# Mutating a minibinder against a Polyangiaceae DUF4240 protein

The starting design is a 66-residue minibinder that rests its second and third helices against a DUF4240 domain-containing protein from Polyangiaceae. All structures and binding outcomes here are computer predictions, not measurements.

Target: MTNGVDAEGFWELCRHDWDSFEVERGANQIPRLLRTLLQSSDEAAWSFALARLELIGSDLGIPRAVTPALVSCLSAATLHLSGRKRSDVLSLLEELTCGRSAEGYSEDEQQWHRESVHELMLGMRIWVHLMETSSTEDATMCVDLLAYCAEHFPVLRVRVRTQLQLCAASRPELGAEIQAVSVYFSERV

Starting binder: MRFSLKNPAIEKFAKSEGEEKILYDALAALAAKGDTASLEEIAEYFKDRGIPYSLFKSFLKALKAG

Computed backbone of the complex, before any changes:
Amino acid sequence: MTNGVDAEGFWELCRHDWDSFEVERGANQIPRLLRTLLQSSDEAAWSFALARLELIGSDLGIPRAVTPALVSCLSAATLHLSGRKRSDVLSLLEELTCGRSAEGYSEDEQQWHRESVHELMLGMRIWVHLMETSSTEDATMCVDLLAYCAEHFPVLRVRVRTQLQLCAASRPELGAEIQAVSVYFSERV
Amino acid sequence: MRFSLKNPAIEKFAKSEGEEKILYDALAALAAKGDTASLEEIAEYFKDRGIPYSLFKSFLKALKAG
């Protein structure tokens, strides 16, 4: 039996009032789905749980009231994951936070987006660590997460640029992705 | 580094809506200037129009796949 995290010991789950979110979209199922994701070795089970979390956590890329709480939990979960499961969680994090910003977002949707990116930023040290130590696939996604954090929190731009430059020197296989984020997120005169 | 702008997968989005249409419009606009574009030229197009990074990344991925 593989248990990366006891569900009751995963403190990030306890931080949120899951019953306060929209029940008919299934937000109250998130704790059970996250426990399945963290604890199950059955690929069909955790893959299904992750797909359900995606459907609950956004509406075709549009943030919901529950989205920031889900980003918080998924970010913490990466500390306990590896292999394809971690890659899929990182991919979902990218979709939930780096999703297209439509001019038509309501004030609530804009606020939920800001809160989601803030939760991602709180995990910044995780993204730096994984960028330095993980597979090329996971590290590439962490480059994107860091760049997106720096875009939304300008005080982080020098720090992130320095970290990306150092990483490109030690991990040349990330050079193309680091160049892409550097070009896209460079400030304009 | 330069990317080929002859991309049948993106060209199929001509009648699409939403994100796929955005990718098609980008391809058509860049291809009007030549058969290839640099990373900087592509980024400039997306940034000038306020198009999110996620779509810029999707566009680059599609160009590499084509």

On binder helix 3, Y53 lies among target D144, V181, Y184 and F185, F56 covers target A180 and Y184, and K57 forms salt bridges with target E94 and D144. Helix 2 meets the target around V183, and the connecting loop touches target R100. Below, residues numbered above 66 are the target's and the rest are the binder's. Each trial starts from the best design so far, called the template.

## Trial 1: E44D

E44, on helix 2, only grazes target R188. Shortening it to aspartate gives a large predicted gain and sets a new template. D44 sits against R188, while binder E19 and Y53 gain hydrogen bonds to S101 and E151, respectively. The shorter acid may hold its charge more steadily beside the arginine.

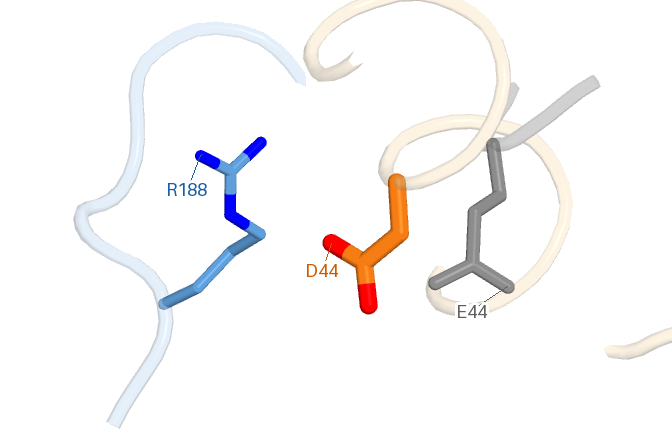
E44D beside target R188, with the old side chain gray, the new one orange and target residues blue. Throughout, dashed lines are the polar contacts of just the one model drawn; the text follows the consensus of the predictions, so the two can differ.

## Trial 2: P52R/L60K

Loop residue P52 lightly touches target G99, R100, E151 and Y184, and L60 on helix 3 brushes A180. The pair ranks far worse and is dropped. K60 forms salt bridges with D144 and E177, but R52 lies against R100, which loses its packing with binder E19. Charge repulsion or a looser loop may outweigh the new bridges.

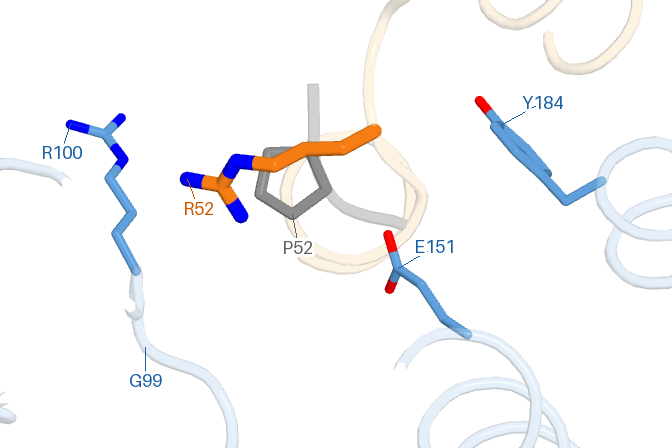
P52R with target G99, R100, E151 and Y184.

## Trial 3: K47R/S54A

K47, on helix 2, hydrogen-bonds to the target backbone at V183 and S186, as S54 on helix 3 does at C98. Predicted binding is improved, and both mutations are kept. R47 bonds to the V183 and Y184 backbone, while A54 nestles against C98 and R100. Either arginine's extra donors or alanine's compact fit could be responsible.

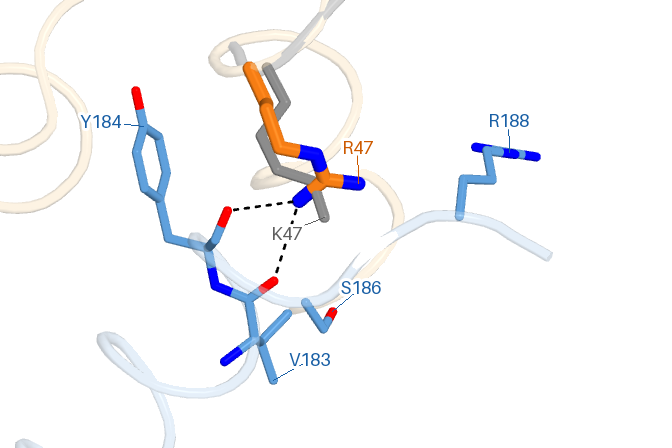
K47R with target V183, Y184, S186 and R188.

## Trial 4: A28S/P52S/S58T

A28, on helix 1, has no lasting target contact, P52 rests on G99 and R100, and S58 on helix 3 hydrogen-bonds to R100. Predicted binding is essentially unchanged, so the template stays. T58 preserves the bond, S52 makes only glancing contact and S28 stays off the interface. Gains and losses elsewhere may cancel.

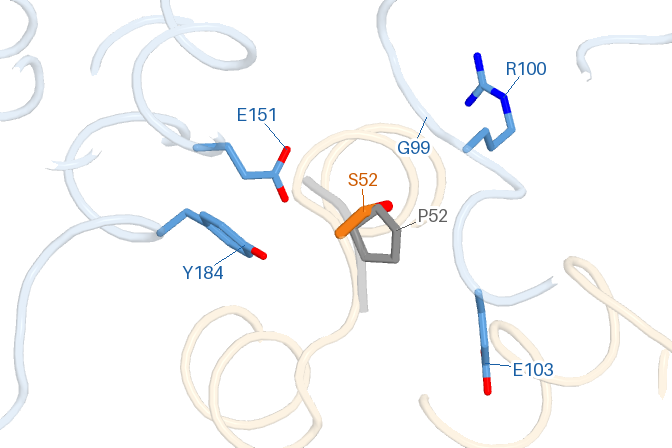
P52S with target G99, R100, E103, E151 and Y184.

## Trial 5: R47N

R47 leans on target Y184 and bonds to the backbone there and at V183. Asparagine ranks about the same and is not adopted. N47 retains both Y184 interactions, suggesting that a small neutral donor can suffice.

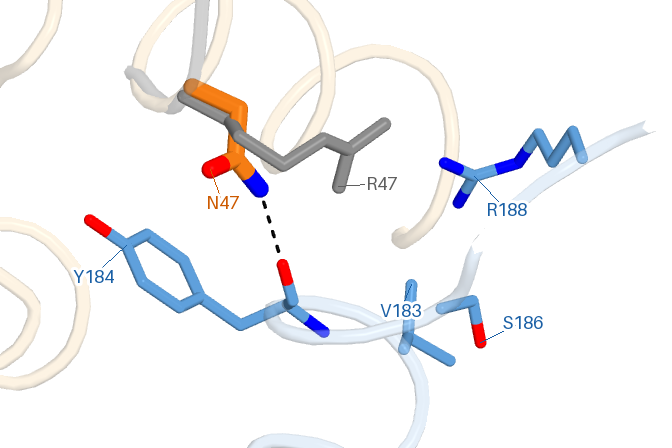
R47N with target V183, Y184, S186 and R188.

## Trial 6: R47N/I51L

The same R47 mutation is joined by one at loop residue I51, whose backbone bonds to target Y184. The result is computed to be neutral, leaving the template in place. N47 and L51 both bond to Y184, the latter through main-chain atoms that leucine and isoleucine share.

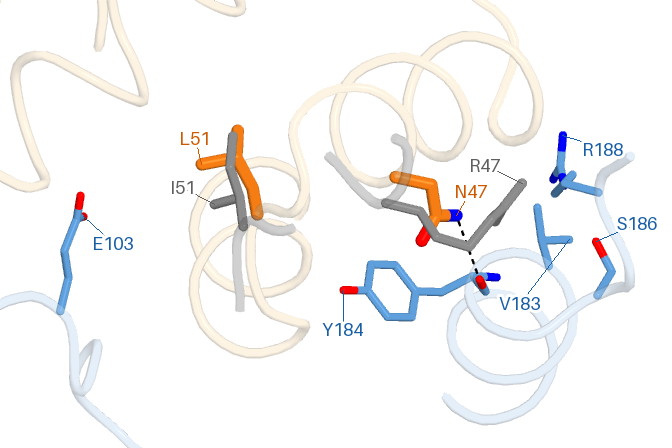
R47N/I51L with target E103, V183, Y184, S186 and R188.

## Trial 7: I51L/S58T

I51 and S58 hydrogen-bond to target Y184 and R100, respectively. Mutating them together is computed to be favorable, and both changes enter the template. Those bonds persist, binder R47 reaches S186 and R188, and Y53 regains a backbone bond to Y184. A subtle reseating may explain the gain, since each mutation has also appeared in a neutral combination.

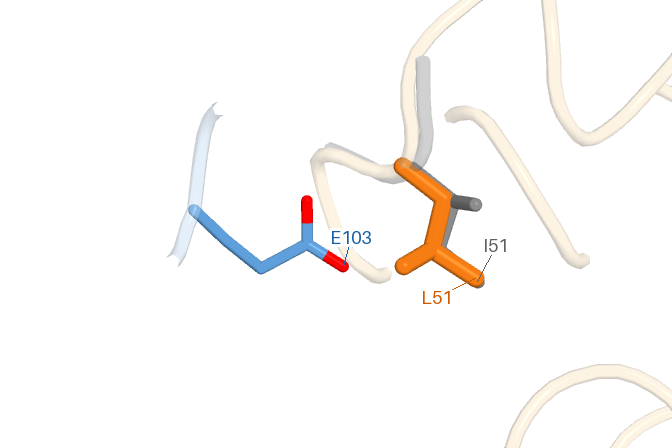
I51L with target E103.

## Trial 8: E19R/Y53M

E19, on helix 1, forms a salt bridge with target R100. Y53 hydrogen-bonds to D144 amid A147, Y148, V181, Y184 and F185. Predicted binding is far weaker, and neither mutation is kept. R19 puts positive charge beside R100, while M53 keeps much of the packing but loses D144 and Y148. Either change could account for the loss.

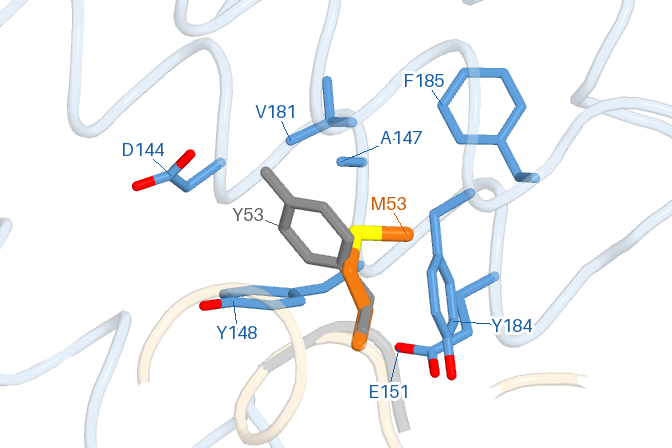
Y53M with target D144, A147, Y148, E151, V181, Y184 and F185.

## Trial 9: R47N/P52S

R47 now bonds to the target backbone at V183, Y184 and S186, close to R188, and P52 touches R100. The variant ranks level with the template and is set aside. N47 holds only Y184, and S52 skims the surface. Relief of repulsion from R188 may offset the lost contacts.

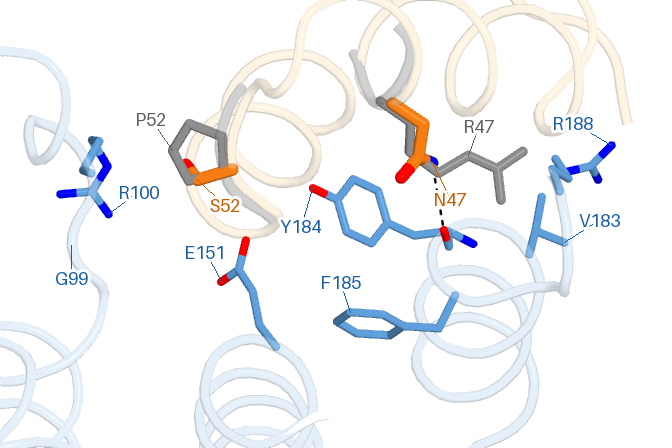
R47N/P52S with target G99, R100, E151, V183, Y184, F185 and R188.

## Trial 10: R47K

Lysine replaces R47 along the same stretch of target backbone. This is a predicted loss, so arginine stays. K47 bonds to V183 and S186 but not to the Y184 backbone. Arginine and asparagine both make that bond, which suggests it matters more than positive charge.

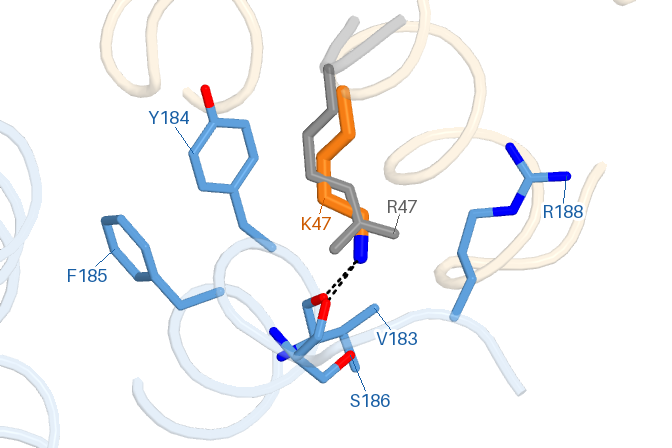
R47K with target V183, Y184, F185, S186 and R188.

## Trial 11: A43L/R47E/Y53F

A43, on helix 2, just reaches target V183 and Y184, R47 bonds to their backbone, and Y53 bonds to D144. The combination ranks far worse and is discarded. No reliable pose emerges, so contacts cannot explain why. Leucine may crowd the interface, glutamate cannot donate arginine's hydrogen bonds, and phenylalanine lacks tyrosine's hydroxyl.

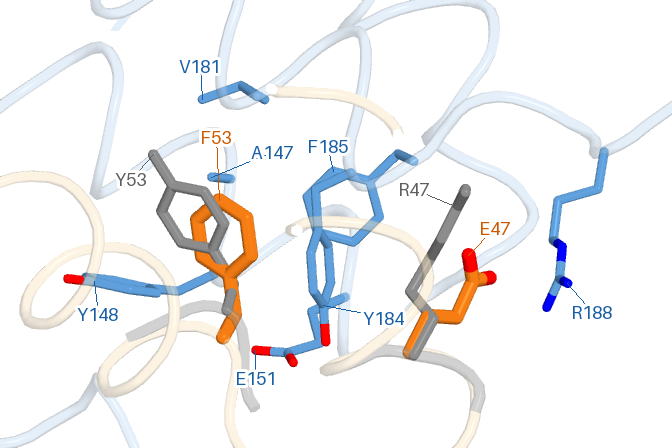
Y53F and R47E laid onto the template's pose, with target A147, Y148, E151, V181, Y184, F185 and R188.

## Trial 12: G18E/R47N/K61Q

G18 on helix 1 and K61 on helix 3 have no consistent target partners, while R47 spans target V183 to R188. Predicted binding is stronger, and all three mutations carry forward. N47 holds Y184, binder K15 meets R100 and A43 meets V183, but E18 and Q61 make no steady contact. The cause is unclear, though a less positive binder may suit target R100 and R188.

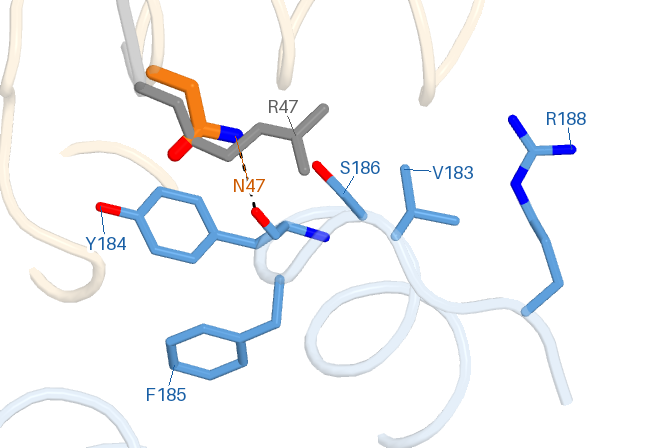
R47N with target V183, Y184, F185, S186 and R188.

## Trial 13: F56Y

F56 lies over target A180 and Y184. Adding a hydroxyl leaves predicted binding about the same, and phenylalanine stays. Y56 keeps both contacts and bonds to the A180 backbone, perhaps only repaying the cost of taking the hydroxyl out of water.

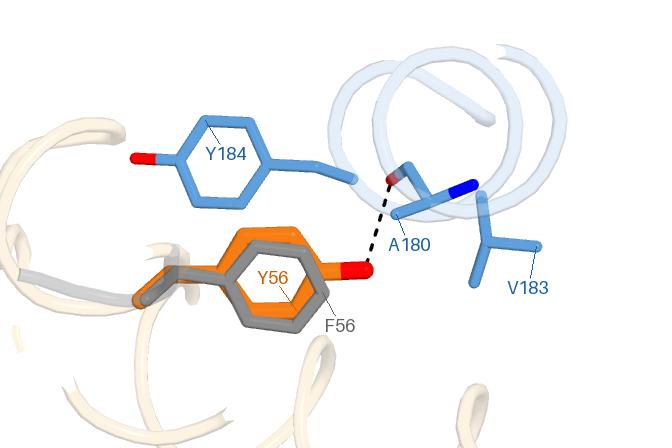
F56Y with target A180, V183 and Y184.

## Trial 14: A43P/Y53M

A43 touches target V183, and Y53 fills the pocket between D144 and Y184. Predicted binding is sharply reduced, so the template stands. The variant cannot be placed with confidence. Proline may distort helix 2, and methionine gives up both ring and hydroxyl.

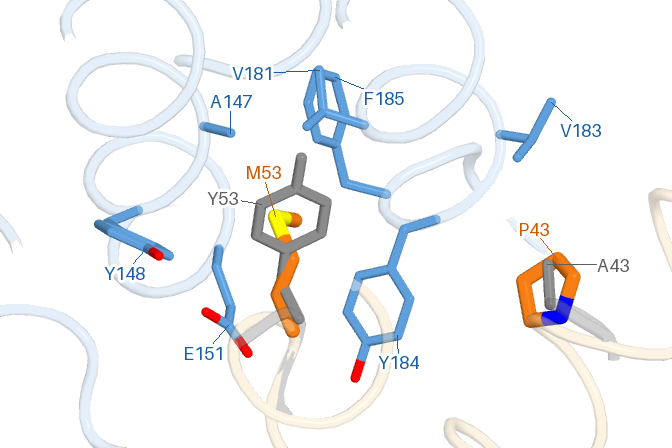
Y53M and A43P with target A147, Y148, E151, V181, V183, Y184 and F185.

## Trial 15: R49W/Y53R/F56D

R49, on helix 2, has no regular target contact, whereas Y53 and F56 both press on Y184 and its neighbors. The set is computed to be strongly unfavorable and is rejected. Its pose is uncertain, but replacing two aromatic rings with charges probably disrupts the central packing.

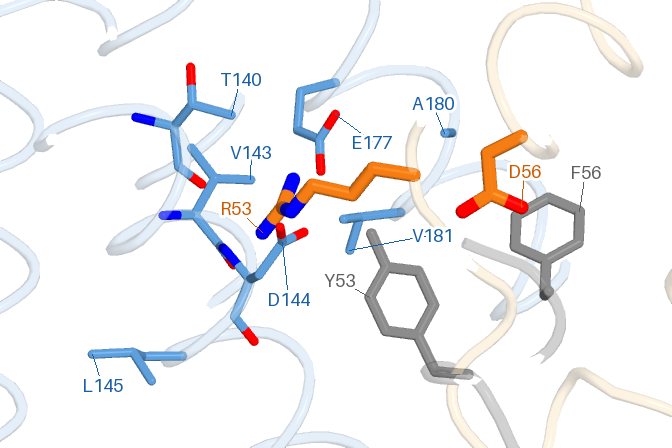
Y53R/F56D laid onto the template's pose, with target T140, V143, D144, L145, E177, A180 and V181.

## Trial 16: A43L/N47F/A54N

A43 sits against target V183, N47 bonds to Y184, and A54 abuts C98 and R100. A large predicted loss follows, and the template is retained. There is no dependable pose to inspect. Larger residues may not fit the alanine sites, and phenylalanine cannot supply asparagine's hydrogen bond.

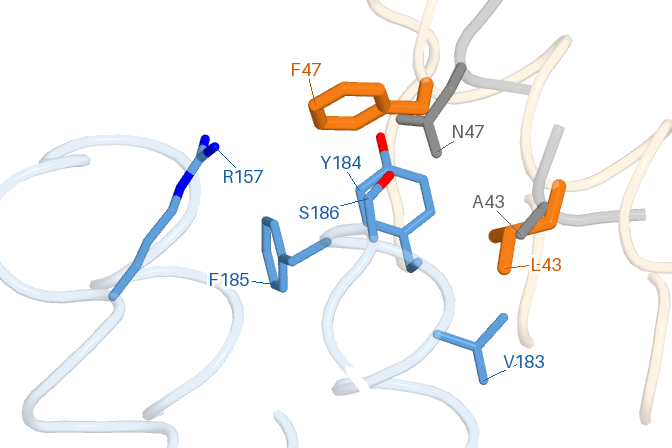
A43L/N47F laid onto the template's pose, with target R157, V183, Y184, F185 and S186.

## The final design and what the target favors

The best design comes from trial 12 and carries G18E/E44D/K47N/I51L/S54A/S58T/K61Q. It ranks far better than the start, with a confidently predicted interface.

Final binder: MRFSLKNPAIEKFAKSEEEEKILYDALAALAAKGDTASLEEIADYFNDRGLPYALFKTFLQALKAG

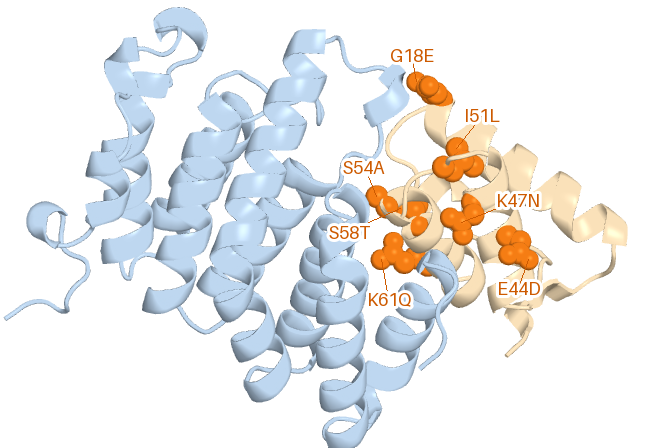
The final complex, with the target pale blue, the binder pale orange and side chains that differ from the start as orange spheres.

The predictions favor an aromatic center on the binder: tyrosine at 53, reaching target D144 and Y184, and phenylalanine or tyrosine at 56. Beside it, binder L39 and A43 cover target V183, and K57 pairs with E94 and D144. Position 47 does best with a donor to the Y184 backbone, either asparagine or arginine. Aspartate at 44 gives the only large predicted gain traced to one mutation, although its R188 contact does not persist. Around target R100, the favored binder offers an acid at 19, a small residue at 54 and a hydroxyl at 58.

The predictions argue against lysine at 47, replacing Y53, arginine at 19 or 52 beside target R100, and leucine or proline at 43. Only the first of these is tested alone; the others are inferred from combined mutations.